# Designing a minibinder for a MaoC-like protein

The target is a MaoC-like domain-containing protein from Alphaproteobacteria.

Target sequence: MIASLRPEQIETGASVSIEHRITEVDIDAFAALTGDVSPLHMDADFARSRGFRGRVAHGVLLSGFVSRLFGVHLPGRDCLLQSMTMKWAAPACAGDLLRFSATVSQISPAAGAMLAEVNVENVETGQLLAKGKVQAGFTGDVT

Starting binder sequence: QLTSDEMRAEVRGLIRELVRAIRALNPDGKLSVQADRSGLIIAHLGKVTPEIKAAQDDFSRRFWDFVDKNPGDPDVEYDDDDPDDDDALDD

All structures and binding outcomes here are computed predictions, not laboratory measurements.

1. The first candidate makes the change Ile41→Val in the binder's second strand, where the isoleucine rests against the target's His73. Can I make this change without worrying about losing binding? Yes, binding is predicted to improve over the starting design. Valine keeps the contact with His73. It is branched like isoleucine and equally at home in a strand, but one carbon smaller, so it may fit more comfortably. The contacts alone do not explain the gain. This candidate becomes the baseline, the best design so far, on which later changes are made and judged.

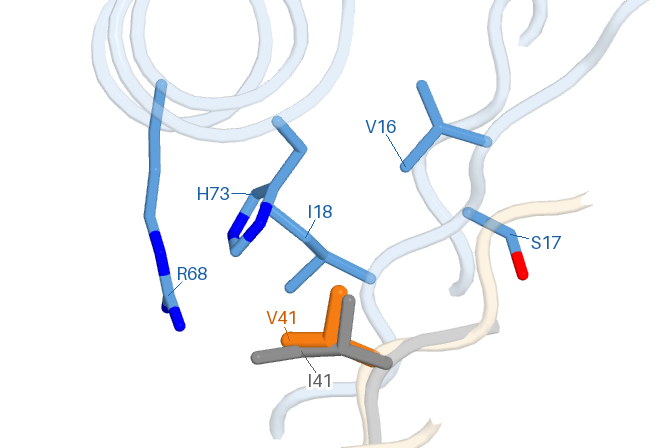
Ile41→Val near target Val16, Ile18 and His73, with the old side chain in gray, the new one in orange and target residues in blue. In every panel, a dashed line is a polar contact in that particular model; some don't hold up in repeat predictions, and the text doesn't count them.

2. Val48→Ile enlarges a residue in the binder's loop after that strand, where valine only grazes the target's Gly13 and Ser15. Might this variant be expected to bind more poorly? No, predicted binding is similar. Isoleucine lies against Ser15 and forms a backbone hydrogen bond with Gly13, but these contacts bring no clear benefit. A little more hydrocarbon seems to be worth little beside this small, polar patch. The baseline stays as it is.

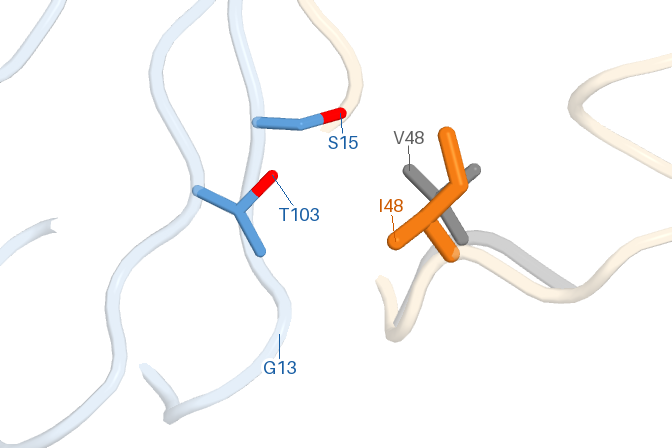
Val48→Ile beside target Gly13, Ser15 and Thr103.

3. Asp68→Asn removes a charge from the binder's second helix, where the aspartate forms a salt bridge with the target's Arg21. Does this do anything to binding at all? Not really, it is predicted to be neutral. Asparagine makes only glancing contact with Arg21, so the salt bridge appears dispensable. Charge pairs exposed to water often add little, because water solvates both partners well. The baseline keeps Asp68.

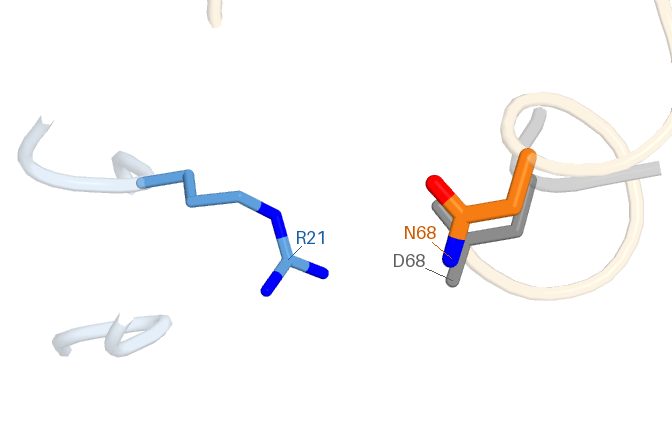
Asp68→Asn beside target Arg21.

4. Leu40→Ala shortens a side chain in the binder's second strand. The leucine lies against the target's Glu19, and their backbones are hydrogen-bonded. Can I shorten it without risking binding? No, binding is expected to drop. Alanine keeps the backbone bond but loses the side-chain packing, and the binder's Ala43 also loses its contact with target Val16. Leucine's nonpolar bulk probably helps seat the strand, something the backbone bond cannot do alone. Leu40 stays.

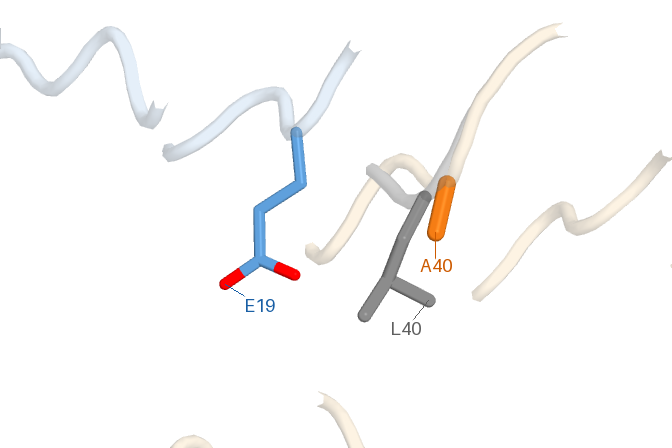
Leu40→Ala beside target Glu19.

5. Trp64→Tyr exchanges one aromatic residue for another in the binder's second helix. The tryptophan hydrogen-bonds to the target's Glu19 and nestles against both Glu19 and Leu97. Might the tyrosine variant bind more poorly? Yes, poorer binding is expected. Tyrosine still contacts both residues, but the hydrogen bond disappears, as does the salt bridge from binder Asp68 to target Arg21. Since that bridge seemed dispensable in candidate 3, the likelier cause is the loss of tryptophan's broad ring and well-placed NH donor. The change is dropped.

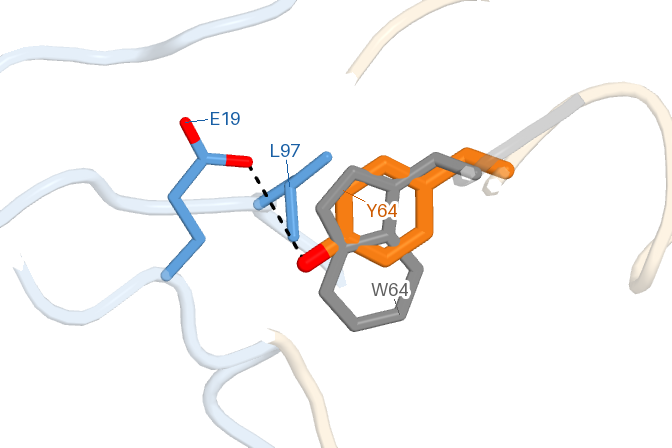
Trp64→Tyr beside target Glu19 and Leu97.

6. The next candidate is Gly13→Ala + Gln34→Ser + Phe63→Tyr, in the binder's first helix, first strand and second helix respectively. Gln34 brushes the target's Met1 and His73, while the other two have no lasting contact with the target. Does this combination do anything to binding? Not really, the prediction is about the same. None of the new residues engages the target steadily, which is consistent with all three positions lying outside the core of the interface. None is carried forward.

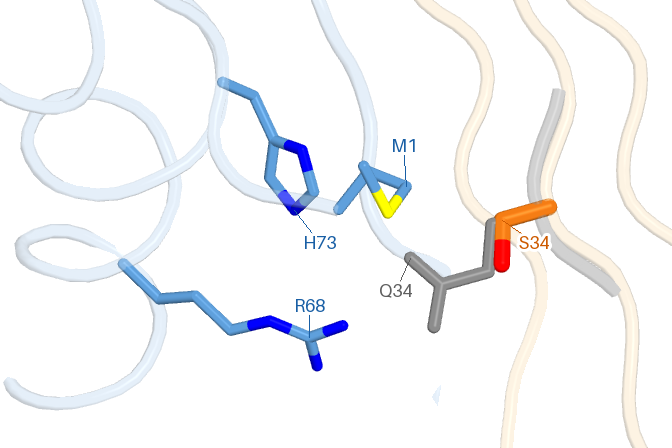
Gln34→Ser near target Met1, Arg68 and His73.

7. Trp64→Lys puts a positive charge in place of the binder's tryptophan, which hydrogen-bonds to the target's Glu19 and covers Glu19 and Leu97. Can I make this swap without worrying about losing binding? No, predicted binding falls sharply. The complex can no longer be modelled with confidence, so there are no reliable new contacts to describe. Lysine could in principle pair with a glutamate, but its thin, flexible chain probably cannot replace a rigid ring that supplies both packing and a hydrogen bond. The baseline keeps Trp64.

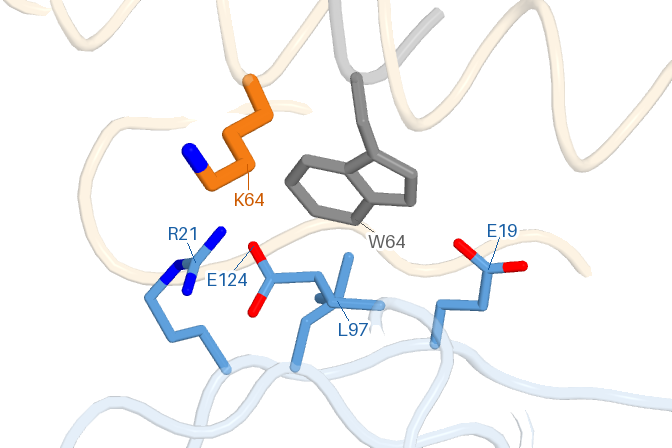
Trp64→Lys with target Glu19, Arg21, Leu97 and Glu124.

8. Leu40→Lys + His44→Leu + Lys47→Thr alters the binder's second strand and the loop after it. Leu40 lies against the target's Glu19 and pairs with its backbone, His44 pairs with the backbone of target Ser15, and Lys47 skims target Gly13. Might this variant be expected to bind more poorly? Yes, it is predicted to be weaker. Both backbone pairings survive, Lys40 keeps the packing and adds a salt bridge to Glu19, and Thr47 lightly touches target Thr12 and Gly13. The contacts do not account for the loss, and no single change can be blamed, but the new salt bridge is not enough to offset it. The baseline is unchanged.

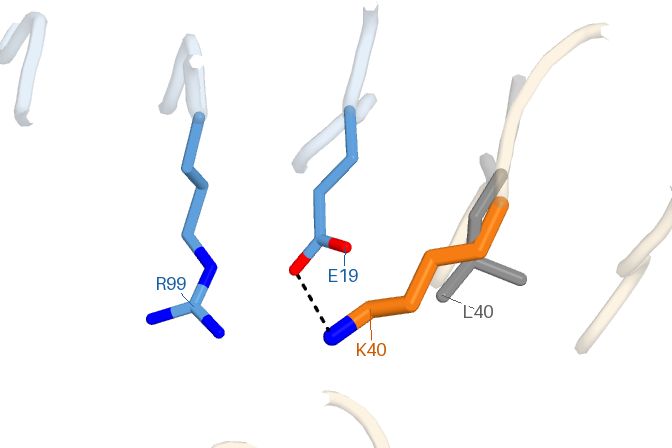
Leu40→Lys beside target Glu19 and Arg99.

9. Leu40→Gln places a neutral, polar side chain where the binder's leucine sits against the target's Glu19 and shares a backbone hydrogen bond with it. Does this do anything to binding at all? Yes, it is predicted to weaken it. Glutamine keeps both contacts and even adds a side-chain hydrogen bond to Glu19, so lost contacts are not the explanation. Taken with the alanine and lysine candidates, this suggests that the position prefers a bulky nonpolar side chain to a polar partner for the glutamate. Leu40 stays again.

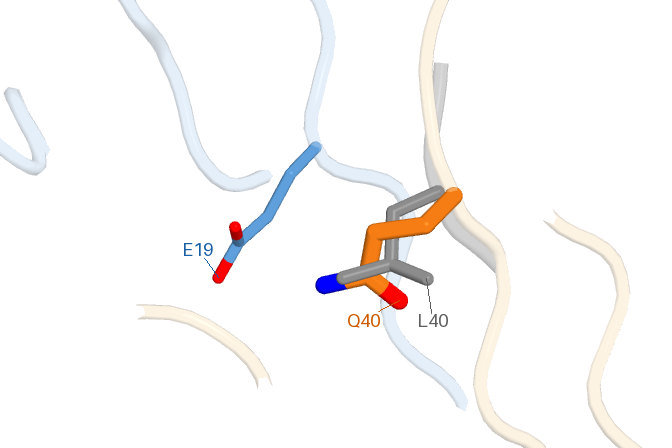
Leu40→Gln beside target Glu19.

10. Val48→Thr replaces a methyl group with a hydroxyl in the binder's loop, where valine has only faint contact with the target's Gly13 and Ser15. Can I make this change without risking binding? Yes, and predicted binding improves greatly. Threonine pairs with Gly13 backbone to backbone and rests against Ser15, as isoleucine did, but its side chain also hydrogen-bonds to Ser15 and to the Gly13 backbone. The binder's Gly46 gains a backbone bond with target Ala14. Since isoleucine was neutral, the hydroxyl is probably what fastens the loop. The gain comes despite the loss of a hydrogen bond from binder Ser38 to target His20 and of the salt bridge from binder Asp68 to target Arg21. This candidate is the new baseline.

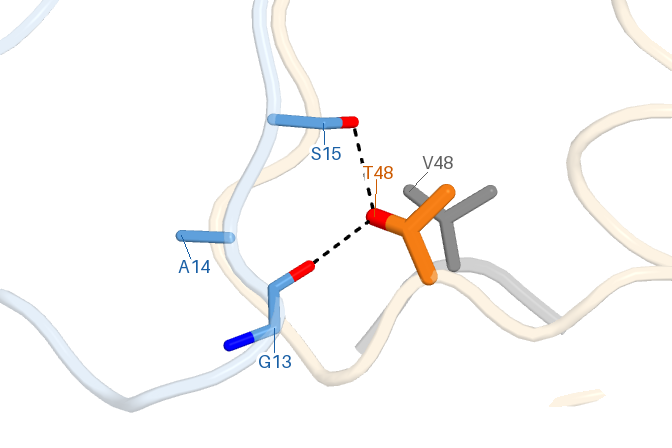
Val48→Thr beside target Gly13, Ala14 and Ser15.

11. Gly46→Leu adds a side chain to the same binder loop, where glycine shares a backbone hydrogen bond with the target's Ala14. Might this variant bind more poorly? Yes, much poorer binding is expected. Leucine only grazes target Glu11, Gly13 and Ala14. The bond to Ala14 is gone, and the binder's Thr48 loses its bonds to Gly13 and its packing against Ser15. The binder's Ser38 and Asp68 regain their contacts and its Lys47 settles against Gly13, but these do not compensate. Glycine probably allows a close approach or a backbone bend that leucine cannot, so it is kept.

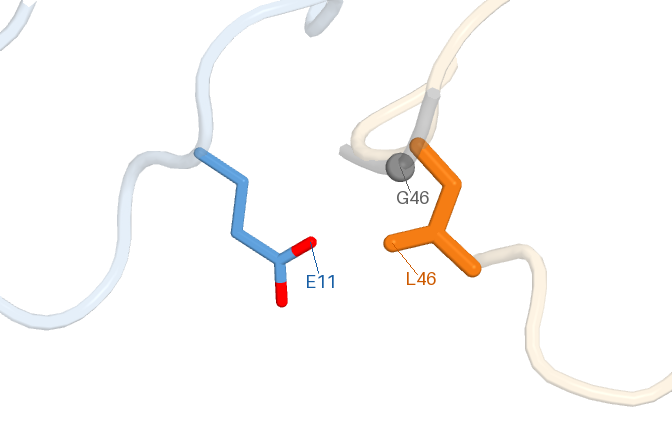
Gly46→Leu near target Glu11.

12. Leu45→Glu puts a negative charge in the binder's second strand, just before the loop, where leucine leans on the target's Leu5. Does this do anything to binding? Yes, it is predicted to weaken it greatly. Glutamate loses Leu5 and just reaches target Ala14, while the binder's Gly46 and Thr48 lose their bonds to target Ala14 and Gly13. A new salt bridge from binder Lys53 to target Glu121 and the return of the Ser38 bond do not make up for this. A charge is poorly suited to a nonpolar patch, and losing the leucine contact seems to loosen the neighbouring loop. The baseline keeps Leu45.

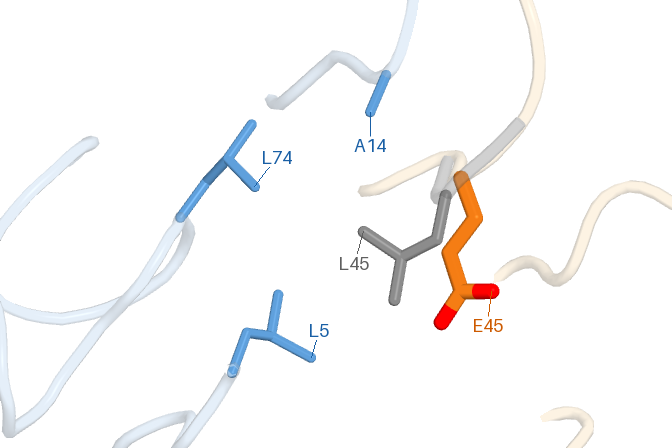
Leu45→Glu near target Leu5, Ala14 and Leu74.

13. His44→Tyr changes a residue in the binder's second strand whose contact with the target is a backbone hydrogen bond to Ser15. Can I make this change without worrying about losing binding? Yes, predicted binding holds steady. Tyrosine keeps the same bond and adds nothing. A contact made through the backbone can often survive a change of side chain, which seems to be the case here. With no gain, the baseline keeps His44.

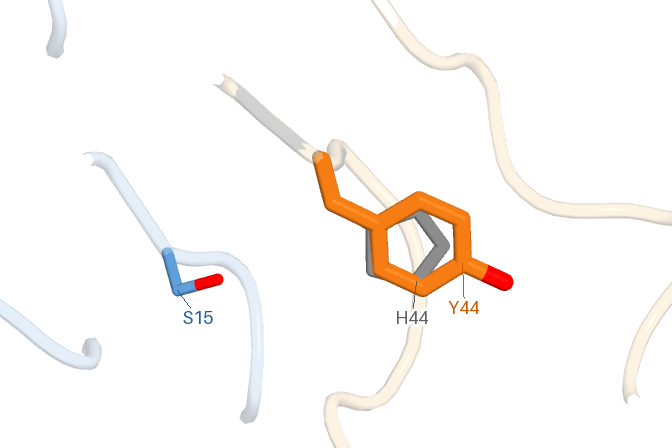
His44→Tyr beside target Ser15.

14. Ile42→Leu moves the branch point of a side chain in the same binder strand, at a residue that pairs with the backbone of the target's Ser17. Might this variant be expected to bind more poorly? No, the modelled binding is similar. Leucine preserves the pairing and makes no new contact, so the exact shape of this nonpolar side chain appears to matter little. The change is not carried forward.

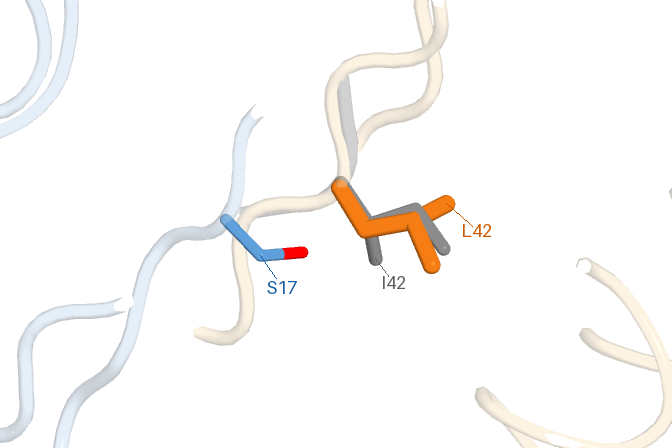
Ile42→Leu beside target Ser17.

15. Pro74→Phe + Asp85→Ser + Asp90→Leu alters a late loop and the third helix of the binder, where none of the original residues has steady contact with the target. Does this combination do anything to binding at all? Yes, it is predicted to strengthen it. The new residues make no steady contact either. The one addition is that binder Asp68 comes close to the target's Glu124, a meeting of like charges that would hardly help. The contacts therefore leave the gain unexplained. Removing two negative charges or altering the binder's own fold could contribute, but no change can be singled out. All three enter the baseline.

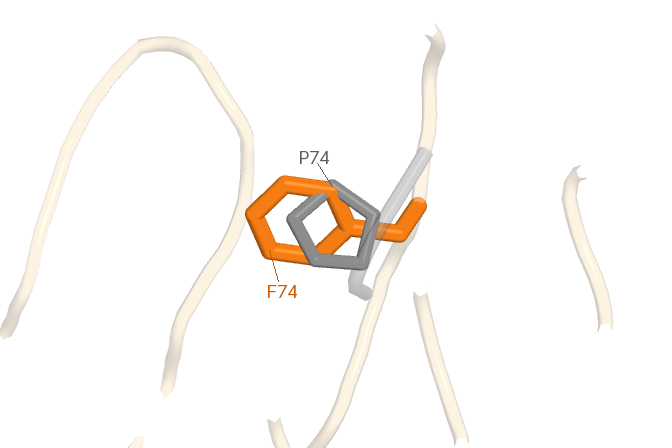
Pro74→Phe, with no target residue close enough to be drawn.

16. Leu45→Ala trims the binder's leucine that rests against the target's Leu5, leaving a small nonpolar side chain. Can I trim it without risking binding? No, binding is expected to drop. Alanine no longer reaches Leu5 and only brushes target Glu11 and Ala14. In the binder's loop, Gly46 loses its backbone bond with Ala14, and Lys47 loses the one it makes to Glu11 in the baseline. Both alanine and glutamate thus give up Leu5 and disturb the loop, suggesting that this position needs enough nonpolar bulk to anchor the end of the strand. Leu45 stays.

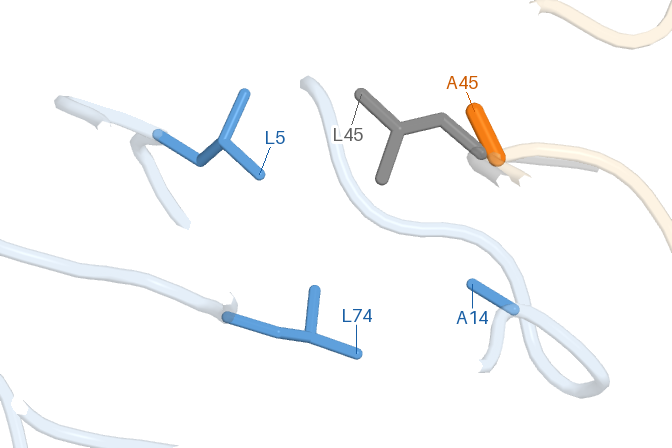
Leu45→Ala near target Leu5, Ala14 and Leu74.

17. Leu40→Gly + Ile42→Thr + Ala43→Leu rewrites much of the binder's second strand. Leu40 and Ile42 pair with the backbones of the target's Glu19 and Ser17, Leu40 also lies against Glu19, and Ala43 sits against target Val16. Might this variant bind more poorly? Yes, far poorer binding is predicted. The binder shifts, and its strand slips by one residue: Val41 now pairs with Glu19 and Leu43 with Ser17, while Gly40 hardly reaches Glu19. Thr42 takes over Val41's packing against target Ile18 and His73. The binder's His44 gives up its bond with target Ser15 and lies against Val16 and His73 instead. The new alignment probably fits less well, though the slip cannot be traced to one change. The baseline stands.

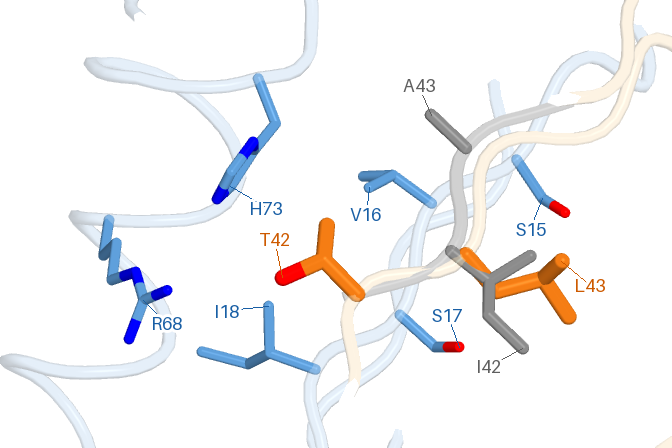
Ile42→Thr + Ala43→Leu beside target Ser15, Val16, Ser17, Ile18 and His73.

18. Ile42→Leu + Ser60→Leu + Trp64→Arg combines one change in the binder's second strand with two in its second helix. Ile42 pairs with the backbone of the target's Ser17, Ser60 hydrogen-bonds to target Glu19 and Arg99, and Trp64 bonds to Glu19 while covering it and target Leu97. Does this combination do anything to binding? Yes, it is predicted to weaken it greatly. Leu42 keeps its pairing, Leu60 lies against Arg99 without either hydrogen bond, and Arg64 forms a salt bridge with Glu19 and still touches Leu97. Elsewhere, the binder loses Leu40's packing against Glu19, Lys47's bond to target Glu11 and Asp57's salt bridge with Arg99. Ile42→Leu was neutral alone, so the helix changes are the likely cause, although their shares cannot be separated. None is kept.

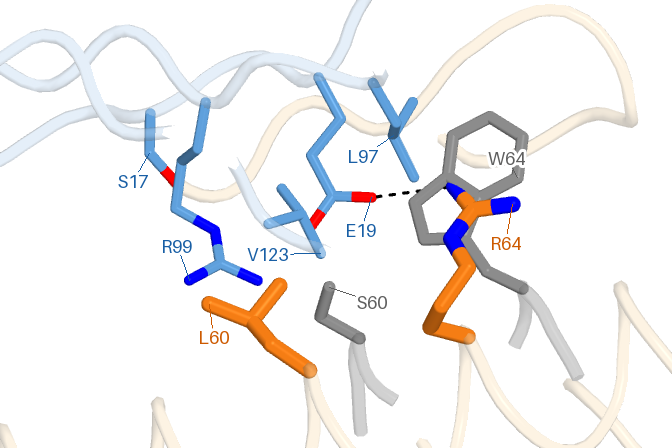
Ser60→Leu + Trp64→Arg near target Glu19, Leu97 and Arg99.

The best design overall is candidate 15, which carries Ile41→Val + Val48→Thr + Pro74→Phe + Asp85→Ser + Asp90→Leu. It is predicted to bind far better than the starting design, and its interface is modelled with confidence.

Final binder sequence: QLTSDEMRAEVRGLIRELVRAIRALNPDGKLSVQADRSGLVIAHLGKTTPEIKAAQDDFSRRFWDFVDKNPGDFDVEYDDDDPDSDDALLD

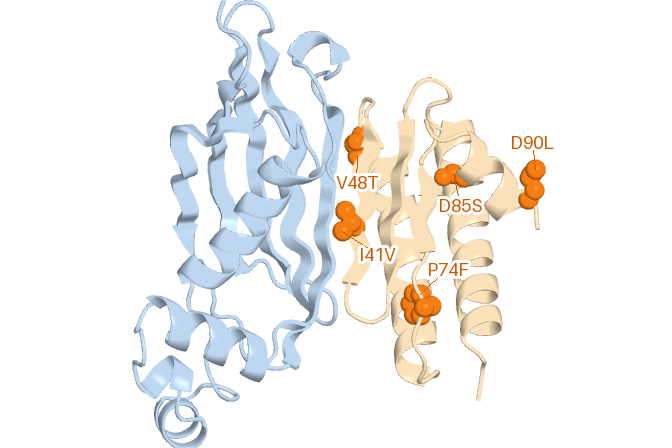
The final complex, with the target in pale blue, the binder in pale orange and the side chains that differ from the start as orange spheres.

For this target, the predictions favor a binder strand that pairs with the backbone of the target's Glu19, Ser17 and Ser15 through binder positions 40, 42 and 44. Along it they favor a bulky nonpolar leucine at 40, valine at 41 against target Ile18 and His73, and leucine at 45 against target Leu5. Positions 42 and 44 tolerate the similar side chains tried there. In the following loop, they favor glycine at 46 and threonine at 48, whose hydroxyl can bond to target Gly13 and Ser15.

On the binder's second helix, the predictions favor tryptophan at 64, covering target Leu97 and hydrogen-bonding to Glu19. Ser60 and Asp57 add polar contacts with target Arg99, and Ser60 also with Glu19, though neither was changed alone. The salt bridge from binder Asp68 to target Arg21, present again in the final model, appears optional. The three changes near the binder's C-terminus are favored as a group, for reasons that remain unclear.

The predictions argue against shrinking the binder's Leu40 or Leu45 or making them polar, adding bulk at Gly46, replacing Trp64, and shifting the strand's alignment. In particular, every candidate that traded Leu40 or Trp64 for a polar or charged partner to the target's Glu19 is predicted to bind more weakly, even when a new hydrogen bond or salt bridge forms.